# Fitting a nanobody to a Pseudonocardia anti-sigma factor antagonist

We began with a nanobody resting its three CDR loops and part of its framework against a largely helical face of the target, an anti-sigma factor antagonist from Pseudonocardia.

Target: MSAVDPARTPRPVPGRPPPSKARLREHTPRPGVTVLEVIGEIDLVEADAIRIRMTELLHRTHPERAVLDLSGVAFLGSHGLTAVVRASRAAGAAGVPLAGVTGPDNRAVIRPVRMTGLDRVITWFPDLSSALDPGPRV

Starting nanobody: EVQLVESGGGLVQPGGSLTLSCAASGSTDSIVFMAWYRQAPGKKRELVAGIIGEDFTNYMDSVKGRFTISRDNAKNSVYLQMNSLRAEDTAVYYCAALRSDNLIKDYWGQGTLVTVSS

The two are predicted to dock like this:
């Protein structure tokens, strides 16, 4: 990394897409369970980043199941719906079951997931702990 | 700011076919999701078929293989081709939409009645 931000971080290249409005974090809270957490807003740049990261993460970790954690998402947008669809497809292509986490009161995620029927595509939980220890019906 | 107008409902015998149409007007350039819901008397409104973006379709289990949703973005319209209709398909069918800039605000048409009766 460069001294004074340019020395410590890569400098922007002209024509490069703007910085992402969301952070993506990976973690393995349990053996065989891989989580991709999204924090912030999901628009076009973020949706593509989620697809790419999920694909790479599943290939690298080979988990028994994956979780897309949207509890930190404040704005889902049209590309947010696409991001969920693409993450589901990436997990399906890898033969890995995918679950989602909305956040317990996160209407910005809960309502569009329910309205669009994405709750029929993958199983959604209000929080990560519920997703990690699902009962027969959770 | 989005208005949805359904058409194509009617009376049909079991095994018959209908095509429902829904035309969107107003601020349509940001519509990201269009769908058909239905509500039979005394039942909850349920998602029959939806389309996210251009090509991701979602169907309730009981209509898979019989119903097809399609979207014509040039006409800002969504269609539901209903084949092999059954008595249990009798309901008021509603067109619904979501805009990309506010996914918690849903838009609805007035509904079109489909009656499947022998």
């Amino acid at each position: 990394m460069s001294a004074v931000d340019p020395a410590r971080t890569p400098r922007p290249v002209p024509g490069r897409p703007p910085p992402s409005k969301a952070r993506l974090r990976e973690h393995t809270p349990r053996p065989g369970v891989t989580v991709l957490e999204v924090i912030g807003e999901i628009d076009l740049v973020e949706a593509d980043a989620i697809r790419i990261r999920m694909t790479e993460l599943l290939h690298r970790t080979h988990p028994e199941r994956a979780v897309l954690d949207l509890s930190g998402v404040a704005f889902l947008g049209s590309h947010g719906l696409t991001a969920v669809v693409r993450a589901s497809r990436a997990a399906g292509a890898a033969g890995v079951p995918l679950a989602g986490v909305t956040g317990p009161d996160n209407r910005a995620v809960i309502r569009p997931v329910r309205m669009t029927g994405l709750d029929r595509v993958i199983t959604w939980f209000p929080d990560l702990s519920s997703a990690l220890d699902p009962g027969p019906r959770v | 700011e989005v208005q949805l107008v359904e058409s194509g409902g009617g009376l049909v015998q079991p095994g018959g076919s209908l095509t429902l149409s829904c035309a969107a007007s107003g601020s349509t350039d940001s519509i990201v999701f269009m769908a058909w819901y239905r509500q039979a008397p005394g039942k909850k409104r349920e998602l029959v078929a939806g389309i996210i973006g251009e090509d991701f379709t979602n169907y309730m289990d009981s209509v898979k293989g019989r119903f097809t949703i399609s979207r014509d973005n040039a006409k800002n319209s969504v269609y539901l081709q209903m084949n092999s209709l059954r008595a249990e398909d009798t309901a008021v069918y509603y067109c619904a939409a979501l805009r990309s800039d506010n996914l918690i605000k849903d838009y609805w048409g007035q509904g079109t009645l489909v009656t499947v009766s022998s």

The binder's F33, I52 and F56 covered a mostly nonpolar target patch including V85, M115, T116, L118 and V121, while CDR3 reached the target's S78, L81 and R111. Numbering is sequential along each chain, not by an antibody scheme. Every structure and every gain or loss in binding was computed, and none was checked by experiment.

## L103R and D106L

In CDR3, L103 lay against the target's L76, G77, L81 and P112, while D106 touched target M115 and formed a salt bridge with target R111. The candidate ranked higher and became the current lead. L106 still met M115, but R103 found no stable partner. Those local contacts did not explain the gain, although the binder's N58 added a hydrogen bond to target R120.

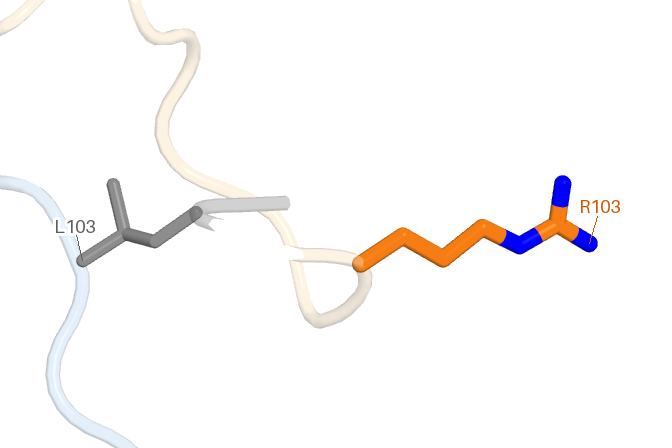
L103R, with the old side chain (gray) overlaid on the new (orange) and no target residue (blue elsewhere) near enough to draw. These views use one predicted model apiece and draw its polar contacts as dashes; a bond that most other predictions lack is treated as absent in the text.

## F33Q and F56Y

F33 in CDR1 touched target M115 and T116, and F56 in CDR2 touched target V85, R89, L118 and V121. Together, the changes were predicted to be severely damaging. No reliable pose emerged. Perhaps polar groups suited this patch poorly, but neither change could be blamed alone.

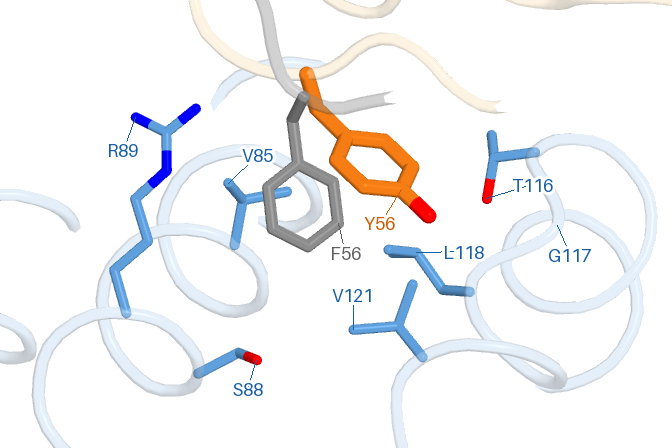
F56Y with target V85, S88, R89, L118 and V121.

## S100Q

S100 in CDR3 contacted target G77 and hydrogen-bonded to target S78. Glutamine was predicted to be tolerated, without displacing the current lead. It hydrogen-bonded to target H79 instead, plausibly an even trade.

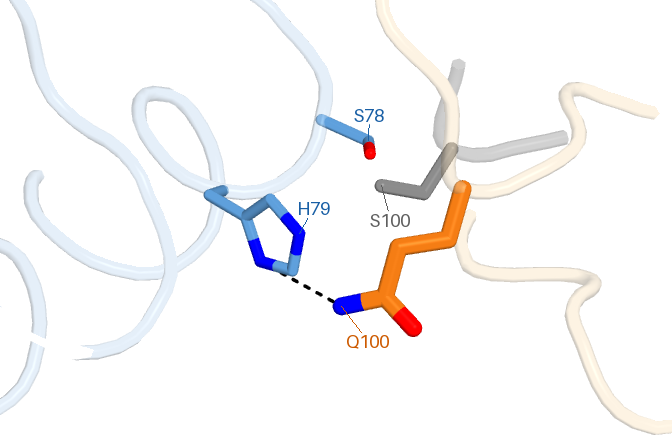
S100Q with target S78 and H79.

## F33I and D101K

The binder's F33 rested on target M115 and T116, while D101 in CDR3 only grazed target F75. This candidate ranked far lower. I33 touched target L81 and T116 but lost M115, and K101 stayed peripheral, making position 33 the likelier cause.

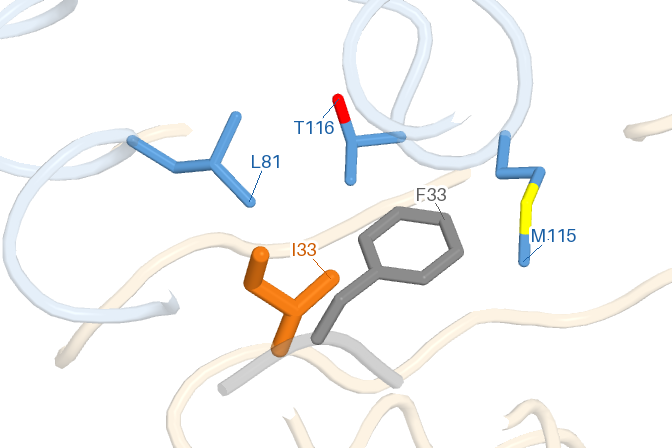
F33I with target L81, M115 and T116.

## F56L and N102D

The binder's F56 spanned target V85, R89, L118 and V121, and N102 in CDR3 leaned on target F75. The candidate was expected to be a weaker binder. L56 kept only V85 and V121, and D102 left F75. Either loss of packing could have mattered.

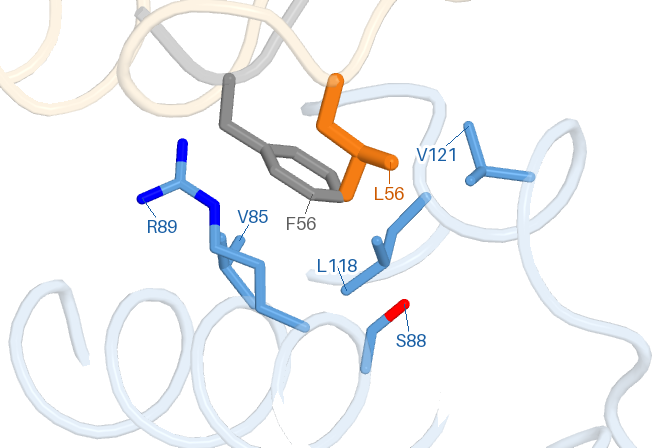
F56L with target V85, S88, R89, L118 and V121.

## V32W and F33L

In CDR1, V32 touched target S78, and F33 met target M115 and T116. The pair ranked about level with the current lead and was not kept. W32 added contact with target L81 and a hydrogen bond to target T82, while L33 lost M115 and the binder's I52 lost packing. Gains and losses may have cancelled.

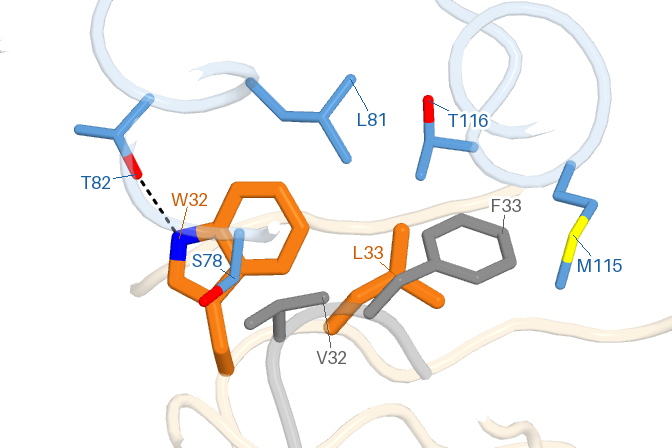
V32W and F33L with target S78, L81, T82, M115 and T116.

## T57P and D101E

T57 in CDR2 merely brushed target V121, as D101 in CDR3 did target F75. The changes were computed to be neutral, and the current lead stood. Both new residues remained at the fringe, probably with little to gain or lose.

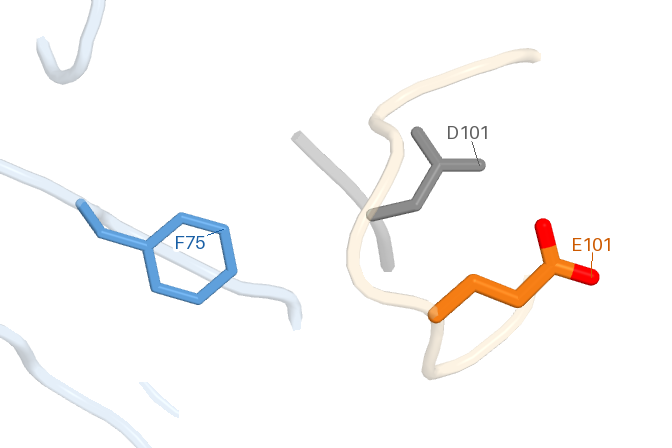
D101E with target F75.

## F33I

Here the binder's F33, on target M115 and T116, was replaced by itself. The change was predicted to weaken binding greatly, so the earlier drop had not required D101K. Isoleucine again traded M115 for target L81. Its early-branching side chain may be a poor substitute for a flat ring; leucine had been tolerated, but was tested only alongside V32W.

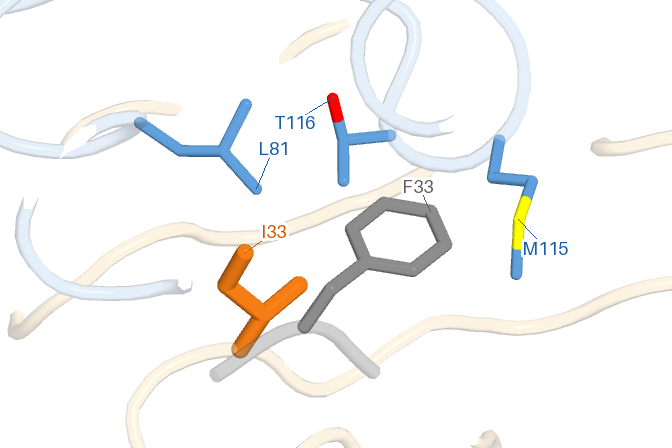
F33I with target L81, M115 and T116.

## G53F and L98I

G53 in CDR2 had no lasting contact, and L98 in CDR3 skimmed target L81, M115 and T116. The pair was predicted to be advantageous, and both changes joined the current lead. F53 settled against target T82, V85 and R86, while I98 touched only lightly. A ring covering unused helix surface was the likelier explanation, though neither change was tested alone.

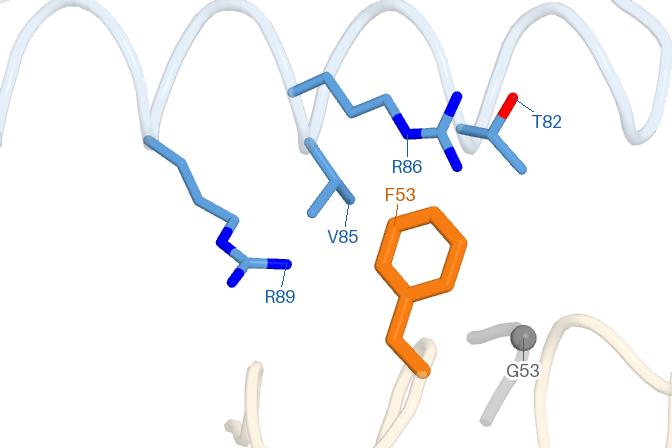
G53F with target T82, V85, R86 and R89.

## I104D

I104 in CDR3 now nestled against target G77, L81, P112 and M115. Aspartate was computed to be highly unfavorable. It only grazed target R111 and M115, the pose shifted, and the binder's D55 lost its salt bridge to target R89. A charge probably could not replace hydrophobic packing here.

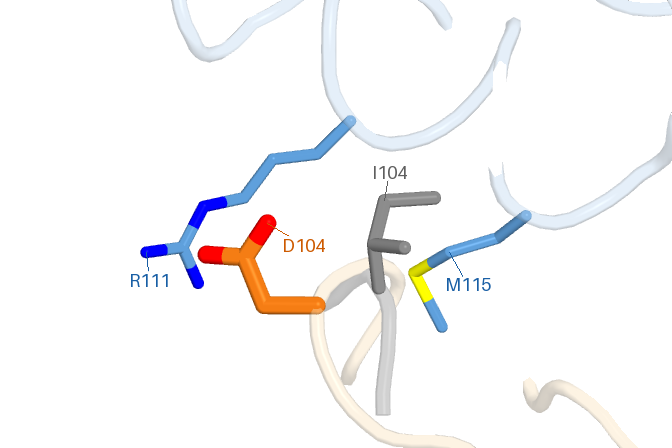
I104D with target R111 and M115.

## N58E and R99K

N58 in CDR2 touched target G117 and hydrogen-bonded to the target's R120 and T116 backbone. In CDR3, the backbone of R99 bonded to target S78. The candidate ranked far lower and could not be placed with confidence. Glutamate cannot donate a hydrogen bond as asparagine does, a possible cause, though R99K may have contributed.

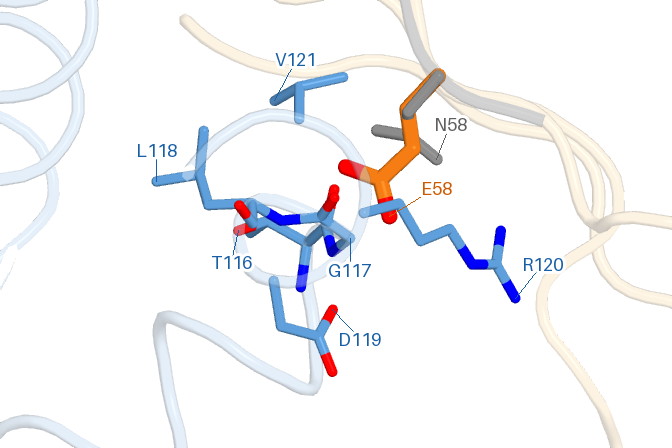
N58E, overlaid on the earlier pose, with target T116 through V121.

## S100L

By now the binder's S100 only brushed target S78 and H79. Leucine was predicted to weaken binding sharply. It reached target G77, S78 and L81, while the binder's I104 lost G77 and L81. Unlike the earlier glutamine, which reached H79, leucine may have competed with a useful neighbor.

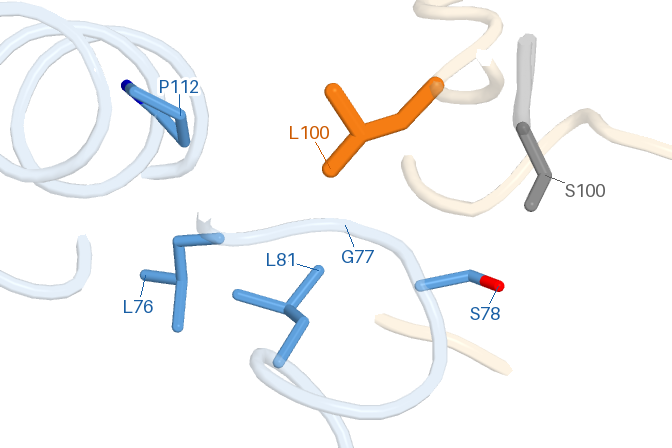
S100L with target L76, G77, S78, L81 and P112.

## R103L

R103 in CDR3 made only glancing contact with target S78. Restoring leucine was predicted to strengthen binding, and this candidate became the current lead. L103 covered target G77, L81 and P112, a nonpolar surface that likely suited it better. In hindsight, this suggested that D106L had driven the first gain.

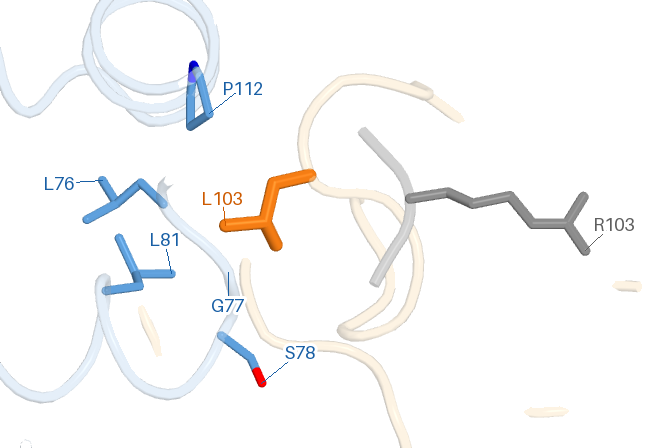
R103L with target L76, G77, S78, L81 and P112.

## L106V

L106 in CDR3 rested on target M115. The valine candidate was expected to be a much weaker binder. V106 scarcely reached M115, and the binder's I104 lost it too, so the shorter side chain apparently loosened this cluster.

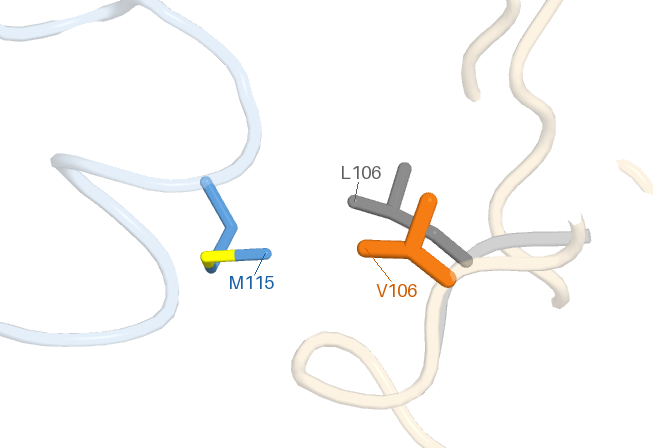
L106V with target M115.

## F56V and L106M

The binder's F56 covered target V85, S88, R89, L118 and V121, and its L106 met target M115. The changes were computed to be strongly unfavorable. M106 retained M115, but V56 held only V121, and the binder's N58 lost its bond to target T116. The missing ring was the likelier cause, though it was not isolated.

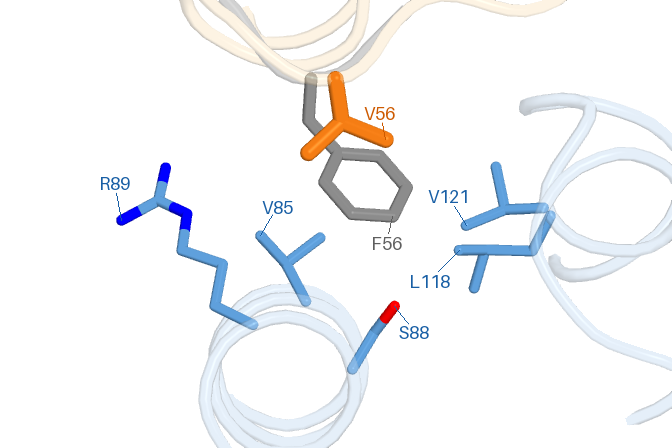
F56V with target V85, S88, R89, L118 and V121.

## F56W and N58L

In CDR2, F56 occupied that same patch, while N58 touched target G117 and bonded to the target's T116 backbone. The candidate ranked far lower, with no trustworthy pose. Tryptophan may have been too bulky, or leucine's inability to make that bond may have been costly.

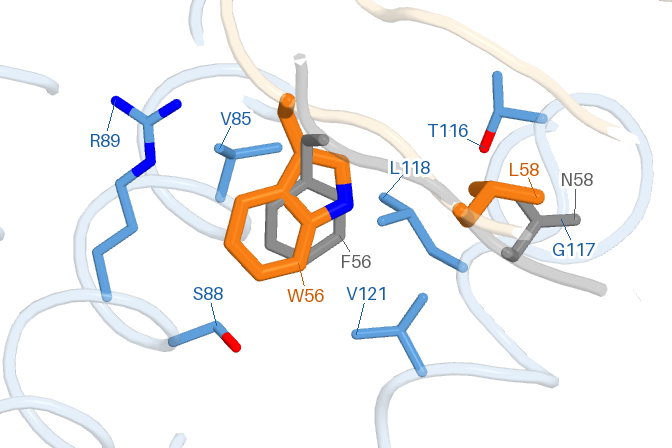
F56W and N58L with target V85, R89, T116, G117, L118 and V121.

## The design with G53F, L98I and D106L

The best design was the one reached by restoring L103. It carried G53F, L98I and D106L, ranked far higher than the start and had a confidently predicted interface.

Final nanobody: EVQLVESGGGLVQPGGSLTLSCAASGSTDSIVFMAWYRQAPGKKRELVAGIIFEDFTNYMDSVKGRFTISRDNAKNSVYLQMNSLRAEDTAVYYCAAIRSDNLIKLYWGQGTLVTVSS

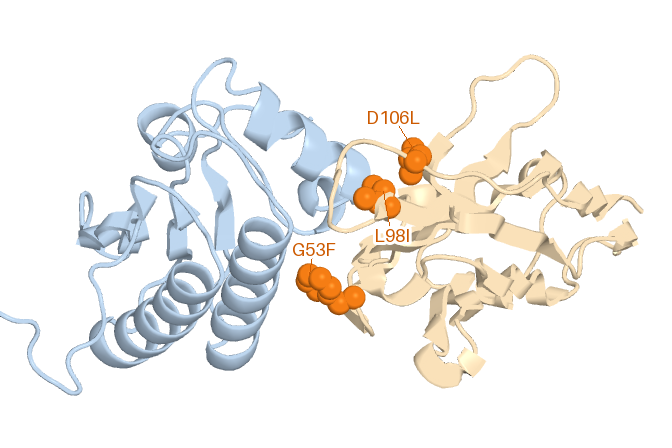
The final complex, with the target pale blue, the binder pale orange and the changed side chains as orange spheres.

For this target, the predictions favored broad, well-fitted hydrophobic coverage. That meant phenylalanine at binder position 33 beside target T116, at 53 over target L81, T82 and V85, and at 56 between target V85, R89, L118 and V121. In CDR3 they favored aliphatic side chains with enough reach: L103 on target L81 and P112, and I104 and L106 around target M115. The favored design also kept polar links from binder N58 to the target's T116 backbone and from binder D55 to target R89.

The predictions argued against charge at binder positions 103 and 104, isoleucine at 33, leucine at 100 and valine at 106. Less certainly, because those changes came in pairs, they discouraged replacing F56 or N58.